# Design review of a minibinder against a Nocardia Ig-like domain-containing protein

The target is an Ig-like domain-containing protein from Nocardia.

Target sequence: MARIINSPTSIRFATGAAALGVAATVTALAAPQAAATVTALEVAPGLSLGSHKYGTGCSYTVTARVDDNTKTVYFFEQGQGPSGFADAKPSNGVATATWTPSSTKITYIYALQPGATTVVSAAVDVGTGINLGSACVAN

Starting binder sequence: NEYEEFWDAFMDILDENAGEEIKISKSELKKMAKLKKKALENDDLSDDQLEMLISAYKFMSKALQ

Predicted complex (target, then binder):
């Protein structure tokens, strides 16, 4: 199919090398890297009056970056039970959810897709949230 | 239910390792295998839940060896 392949003698040598490279590349490309994988997990900070960027009772956007847009991303907060706090279907390699921290401590958030063999976590230093009605501020 | 018990135990393991490589004992893995089996037998799991359960167990199995 390639222009170089139209040369009969060169094609035999080039075809052998291309077939070897393509076979190896296809196997590597079909490996776990193509499986449902969360590759990054971030929590957008909010308004702060102190040293903490996140506060209990305030809501924050959590963003998961994924290799597979076809699988739902499930989000979990450390110690908050088995159901997780959100799920989201990715779009353009990104899934977002809203998280409301429940405890003033360093809190781990986990994100997983079905079929993944890795777990991505984020450590978030949560302080006291202050709900001012029109805004929610971390201290 | 047994799926929630499995997942609680799995989350405890993740918390203990704080996002580092999991450390798991043989006895802990056997506990997880029993919880996995009970969840598969007793709960009506969605396709996503089934895949998540299997993925979590595979992840822990690699952490033993």
């Amino acid at each position: 199919m390639a222009r170089i392949i139209n040369s009969p003698t060169s094609i035999r040598f080039a075809t052998g090398a291309a077939a070897l490279g393509v076979a190896a590349t296809v196997t590597a490309l079909a490996a776990p890297q193509a499986a449902a994988t969360v590759t990054a997990l971030e929590v957008a900070p909010g308004l702060s009056l102190g040293s903490h960027k996140y506060g209990t009772g305030c809501s924050y956007t959590v963003t998961a970056r994924v290799d597979d847009n076809t699988k739902t991303v499930y989000f979990f907060e450390q110690g908050q039970g088995p159901s997780g706090f959100a799920d989201a279907k990715p779009s353009n390699g990104v899934a977002t959810a809203t998280w409301t921290p429940s405890s003033t401590k360093i809190t781990y958030i986990y994100a997983l897709q079905p079929g993944a063999t890795t777990v991505v976590s984020a450590a978030v230093d949560v302080g006291t949230g202050i709900n001012l009605g029109s805004a929610c501020v971390a201290n | 239910n047994e799926y929630e018990e499995f997942w609680d135990a799995f989350m405890d393991i993740l918390d203990e390792n704080a996002g580092e490589e999991i450390k798991i004992s043989k006895s802990e893995l056997k506990k997880m295998a029993k919880l996995k089996k009970k969840a598969l037998e007793n709960d009506d799991l969605s396709d996503d839940q089934l895949e998540m359960l299997i993925s979590a167990y595979k992840f822990m199995s690699k952490a033993l060896q």

Every structure and every change in binding described here comes from prediction, not measurement.

1. The first mutant makes L14E and D48L in the starting design, which serves as the parent, meaning the best design so far. Binder Leu14, in helix 1, rests against target Tyr110, while Asp48, in helix 3, hydrogen-bonds to target Tyr74 and touches Pro114. Predicted affinity falls. The mutant cannot be placed reliably on the target; a charge beside an aromatic ring and a lost hydrogen bond are both plausible costs.

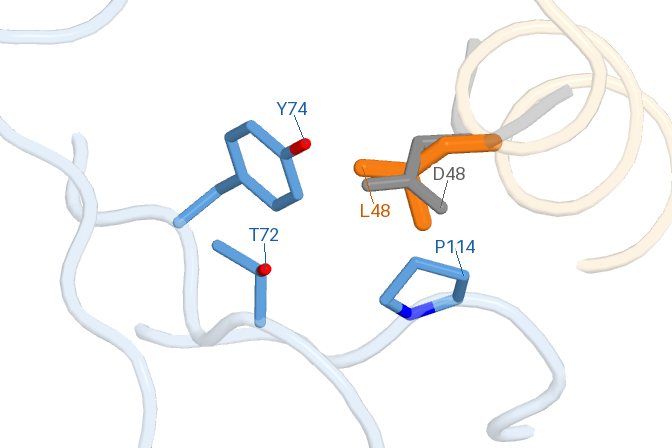
D48L, with the mutant laid onto the parent's pose, showing the old side chain in gray, the new one in orange and target Thr72, Tyr74 and Pro114 in blue. Dashes in these pictures mark polar contacts in a single prediction; the discussion ignores those that don't recur across predictions.

2. L14Y and F59A alter the binder's Leu14, next to target Tyr110, and its Phe59, which lies against target Thr118 and Val119 from helix 3. Predicted binding is reduced, and no dependable pose emerges. Alanine may be too small to cover the target loop, or tyrosine too bulky for position 14.

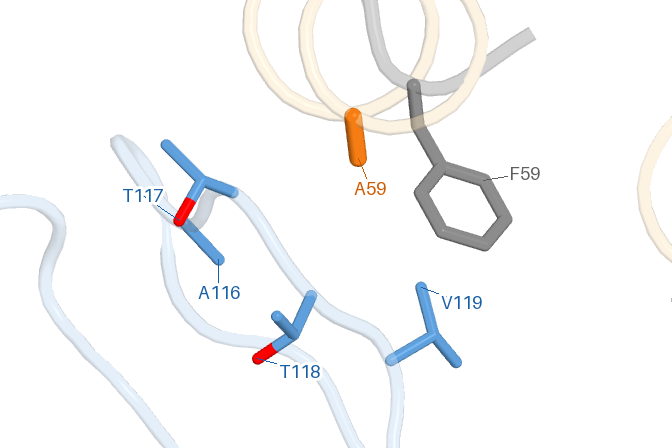
F59A beside the target loop from Ala116 to Val119.

3. D15R and D48T replace two binder aspartates: Asp15, in helix 1, touches target Gln78 and hydrogen-bonds to Tyr110, and Asp48 bonds to target Tyr74. Predicted affinity falls sharply. The complex is too uncertain to show new contacts, but a carboxylate is a good acceptor for a tyrosine hydroxyl, and probably neither replacement reproduces that pairing.

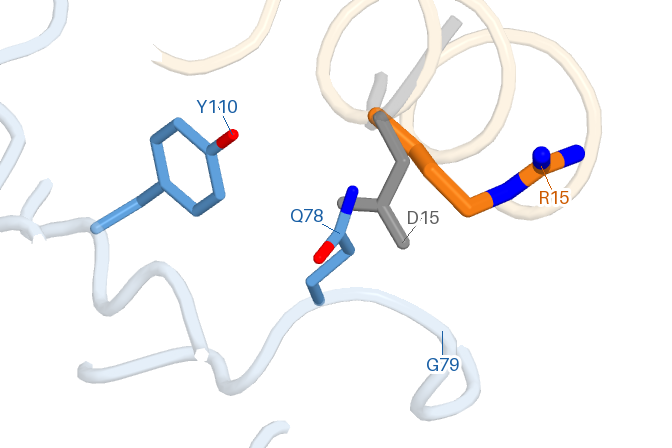
D15R with target Gln78, Gly79 and Tyr110.

4. W7D and D8E change neighbors in helix 1. Binder Trp7 lies on target Phe76 and Pro82, whereas Asp8 only grazes target Gly81 and Pro82. Predicted affinity is lower. With no trustworthy pose to inspect, the likeliest inference is that a short, charged aspartate suits this nonpolar patch poorly.

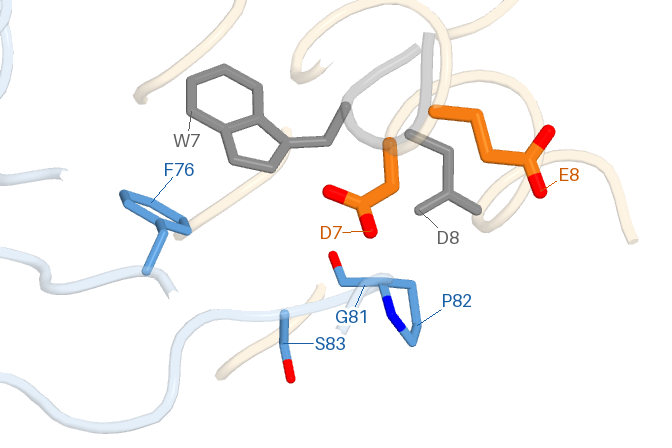
W7D and D8E near target Phe76, Gly81, Pro82 and Ser83.

5. G19T changes a binder loop glycine with no lasting target contact, and E51N replaces Glu51 of helix 3, which forms a salt bridge with target Lys71 and touches Pro114. Predicted binding is reduced. The mutant's placement is unresolved. Asparagine may offer the proline too little nonpolar surface, or threonine may strain the binder's loop.

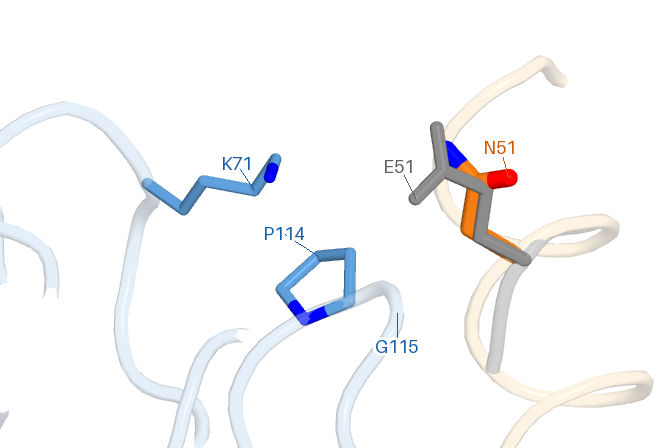
E51N with target Lys71, Pro114 and Gly115.

6. L14I and K62Y replace binder Leu14, which sits against target Tyr110, and Lys62, which just reaches target Thr117 from helix 3. Predicted affinity falls, and there is no reliable pose to explain why. Isoleucine branches closer to the backbone than leucine and may fit differently, but the new tyrosine could equally be responsible.

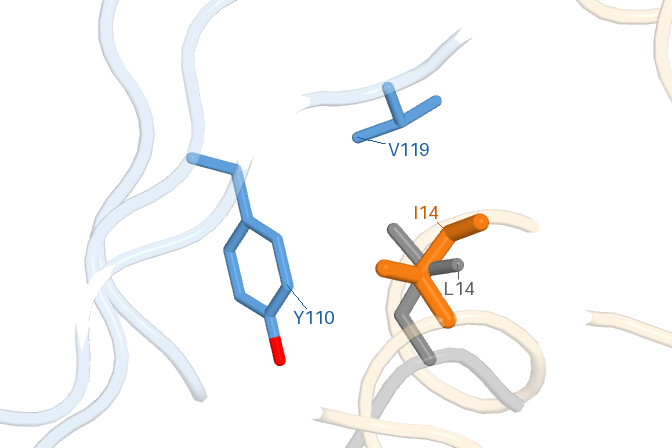
L14I beside target Tyr110 and Val119.

7. D15N and E51M neutralize two binder acids: Asp15, which meets target Gln78 and Tyr110, and Glu51, which meets target Lys71 and Pro114. This mutant has lower predicted affinity. Its binding geometry is uncertain. An amide at position 15 may accept the tyrosine's hydrogen bond less well than a carboxylate, although the methionine's share is unknown.

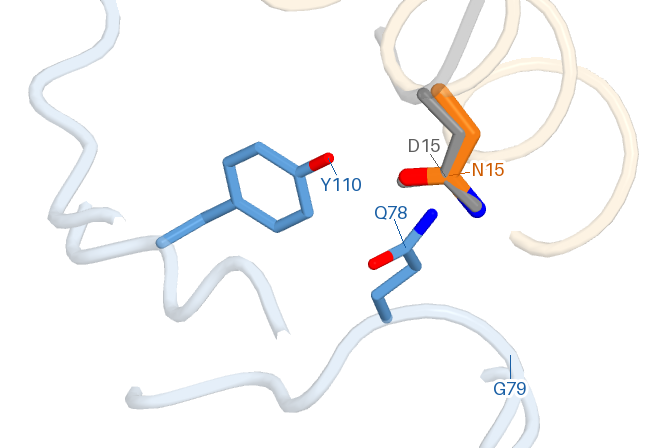
D15N, with the mutant laid onto the parent's pose, near target Gln78, Gly79 and Tyr110.

8. K34R alters binder Lys34, in helix 2 and without steady target contact, and F59I replaces the ring lying on target Thr118 and Val119. Predicted affinity rises sharply, and the mutant becomes the parent. Binder Ile59 meets target Thr117 and Thr118, while Arg34 stays out of the interface. Binder Lys62 gains a hydrogen bond to the backbone of target Thr117, and binder Leu14 reaches target Val119. A more compact hydrophobe may let both helices settle against this loop, though neither replacement is tested alone.

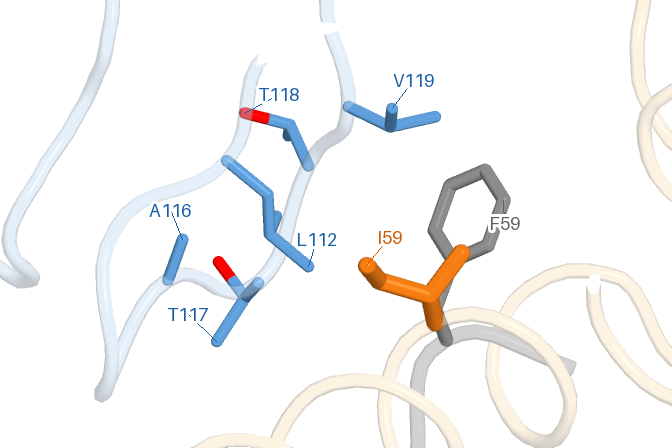
F59I with target Leu112 and the loop from Ala116 to Val119.

9. E4D shortens binder Glu4, which touches target Pro82 from helix 1. D15N replaces Asp15, which in this parent contacts target Gln78 and hydrogen-bonds to Tyr110 and the Gly79 backbone. Predicted binding is reduced. Asp4 still touches the proline, and Asn15 keeps the glutamine and tyrosine contacts but loses the backbone bond. That loss is a likely cause and agrees with mutant 7.

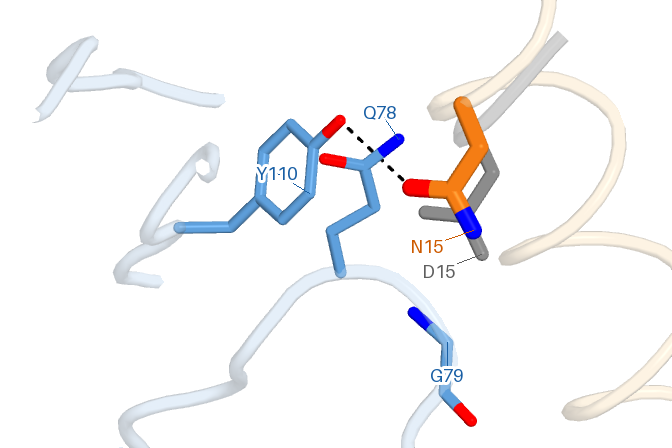
D15N beside target Gln78, Gly79 and Tyr110.

10. W7M and D8S replace binder Trp7, now against target Phe76, Pro82 and Leu112, and binder Asp8, also against Pro82. Predicted binding is improved, so both replacements pass into the new parent. Met7 only brushes target Phe76 and Pro82, and Ser8 keeps the proline contact. Binder Ser55 gains packing against target Gly115, while binder Met11 leaves target Tyr110. These contacts do not readily explain the gain; less bulk or less charge near the proline might help.

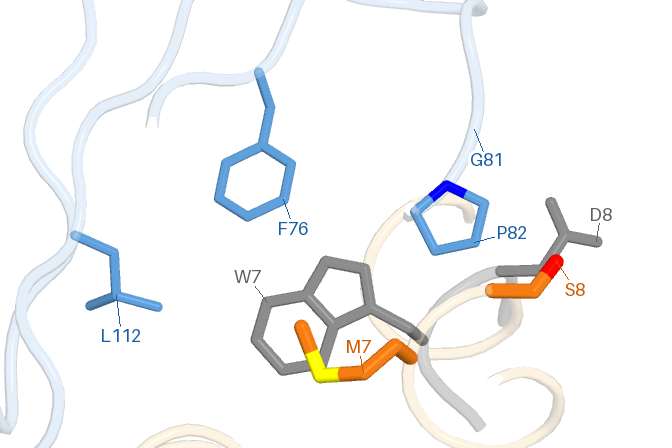
W7M and D8S with target Phe76, Gly81, Pro82 and Leu112.

11. L14P and E51Q change binder Leu14, which contacts target Tyr110 and Val119 and bonds to that tyrosine through its backbone, and Glu51, the partner of target Lys71 and Pro114. Predicted affinity is much lower. The binder shifts: Pro14 merely grazes target Gln78, Gln51 keeps only Pro114, and binder Asp15 gives up target Gln78 and Gly79 while bonding to Ser121. Proline lacks the backbone NH that a helix uses, so distortion of helix 1 is a likely reason.

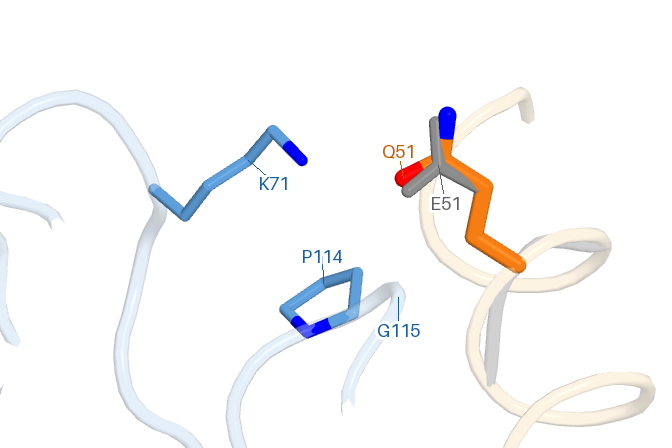
E51Q, with the parent laid onto the mutant's pose, near target Lys71, Pro114 and Gly115.

12. I13V and E28L affect binder Ile13 in helix 1 and Glu28 in helix 2, neither in regular contact with the target. Predicted binding is essentially unchanged, and the parent is kept. Both new side chains also stay off the interface, which probably explains the tolerance. Added contacts from binder Met11 to target Tyr110 and binder Lys58 to target Thr117 bring no evident benefit.

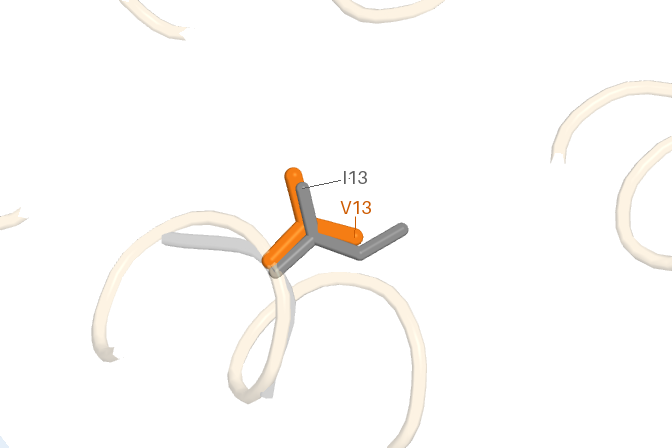
I13V, with no target residue near enough to be drawn.

13. A18F enlarges Ala18, a binder loop residue resting on target Tyr108, and E51Y replaces the glutamate beside target Lys71 and Pro114. Predicted affinity falls. Phe18 keeps the Tyr108 contact and adds a hydrogen bond through its own backbone. Tyr51 loses the salt bridge but stays on Pro114 and forms a backbone-to-backbone bond with target Gly115. The contacts give no clear explanation, though two large rings may be awkward to accommodate.

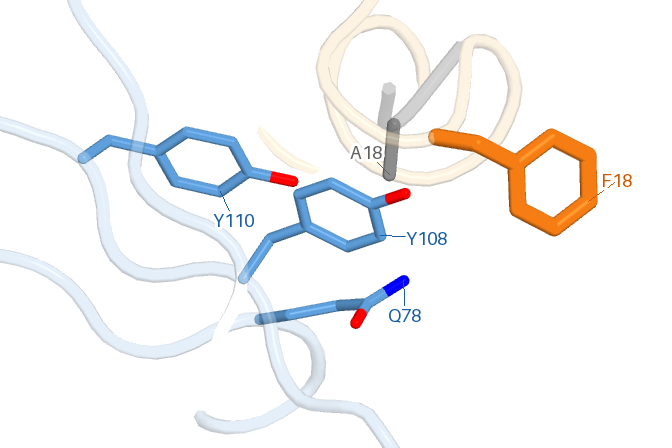
A18F with target Gln78, Tyr108 and Tyr110.

14. E4N and D48L replace binder Glu4, now only skimming target Pro82, and Asp48, which lies against target Tyr74 and Pro114 and hydrogen-bonds to the tyrosine. Predicted binding is greatly reduced. Asn4 remains marginal, while Leu48 keeps both packing partners but cannot make the bond. Among other changes, binder Met52 loses touch with Tyr74. Taken with mutants 1 and 3, this suggests that nonpolar contact is no substitute for the aspartate's hydrogen bond.

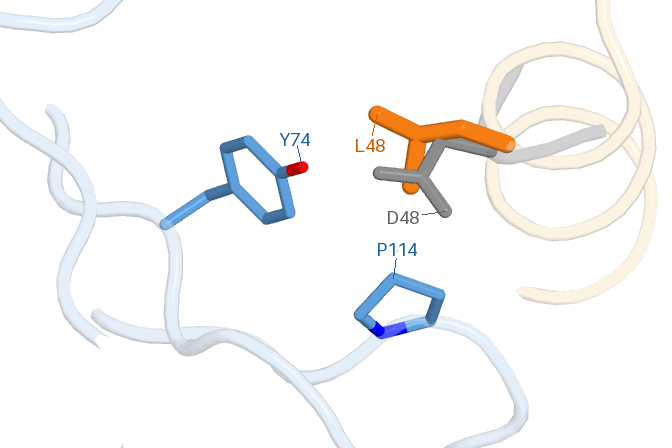
D48L, with the parent laid onto the mutant's pose, beside target Tyr74 and Pro114.

15. D15G removes the binder side chain that engages target Gln78, Gly79 and Tyr110, and I59V trims Ile59, which here spans target Thr117, Thr118 and Val119. Predicted affinity falls steeply. Val59 retains the same partners, but Gly15 makes hardly any contact, and binder Leu14 slips off Val119. The lost hydrogen bonds, along with glycine's tendency to loosen a helix, probably matter most, though valine may contribute.

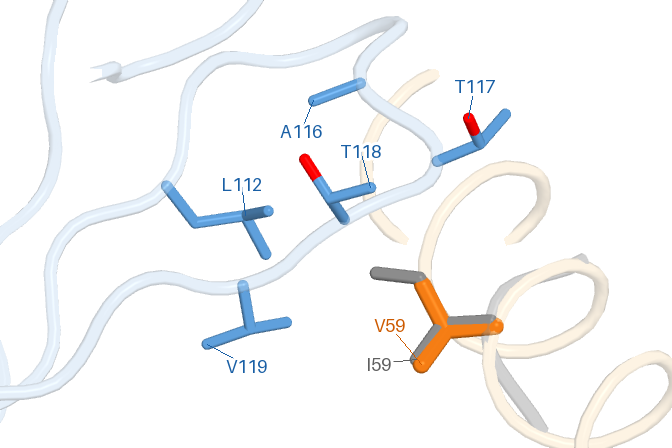
I59V near target Leu112 and the loop from Ala116 to Val119.

16. E4R and E51L replace binder Glu4, at the edge of target Pro82, and Glu51, which pairs with target Lys71 and touches Pro114. Predicted affinity is higher, making this mutant the parent. Arg4 lies against Pro82 and hydrogen-bonds to target Ser83, while Leu51 keeps Pro114 without the salt bridge. Arginine's reach and leucine's nonpolar fit to proline could each help, and the salt bridge appears dispensable in this combination.

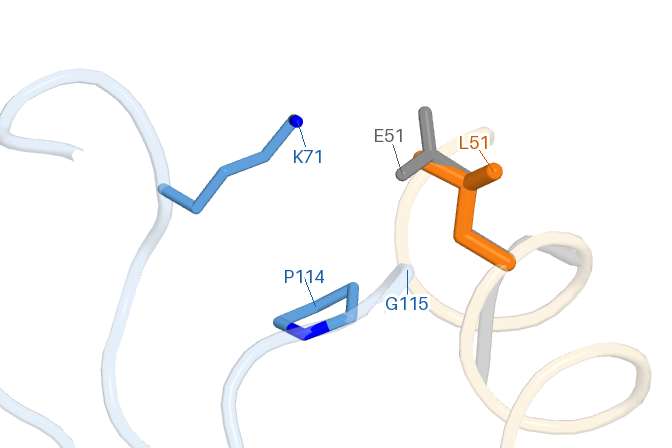
E51L with target Lys71, Pro114 and Gly115.

17. R4N and M52D replace binder Arg4, on target Pro82 and Ser83, and Met52 of helix 3, which sits among target Phe76, Leu112 and Pro114. Predicted affinity is far lower, and no credible pose is found. Burying a carboxylate among nonpolar side chains is probably costly, and asparagine may also be too short to reach Ser83.

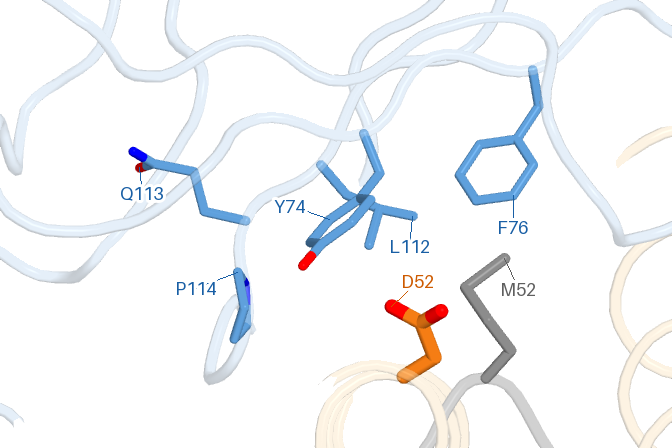
M52D among target Tyr74, Phe76, Leu112, Gln113 and Pro114.

The best design is mutant 16, which carries E4R, W7M, D8S, K34R, E51L and F59I. Its predicted affinity is much higher than the starting design's, and its interface is modelled with confidence.

Final binder sequence: NEYREFMSAFMDILDENAGEEIKISKSELKKMARLKKKALENDDLSDDQLLMLISAYKIMSKALQ

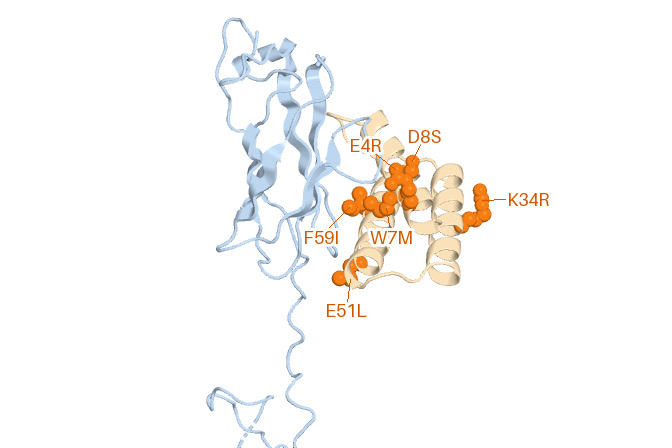
The whole final complex, with the target in pale blue, the binder in pale orange and side chains that differ from the start as orange spheres.

The predictions favor a binder whose helices 1 and 3 combine a nonpolar center with aspartates facing the target's tyrosines. Because every mutant carries two replacements, preferences at single positions remain inferences. Binder Asp15 bonds to target Tyr110 and the Gly79 backbone, and binder Asp48 to target Tyr74; every mutant that replaces either has lower predicted affinity. Binder Met11 and Met52 cover the patch around target Phe76, and binder Leu14 fits against target Tyr110 and Val119, so these positions appear to call for flexible or aliphatic hydrophobes.

Around that center, the predictions favor isoleucine at binder position 59, with binder Ser55 and Lys62 bonding to the target backbone from Gly115 to Thr117. They also favor methionine at position 7 together with serine at 8, and arginine at 4 together with leucine at 51; the other replacements at 51 all occur in mutants with reduced predicted binding. They weigh against acidic residues at binder positions 7, 14 and 52, proline or glycine within the contacting stretch of helix 1, alanine at 59, and added aromatic bulk at 14, 18, 51 or 62.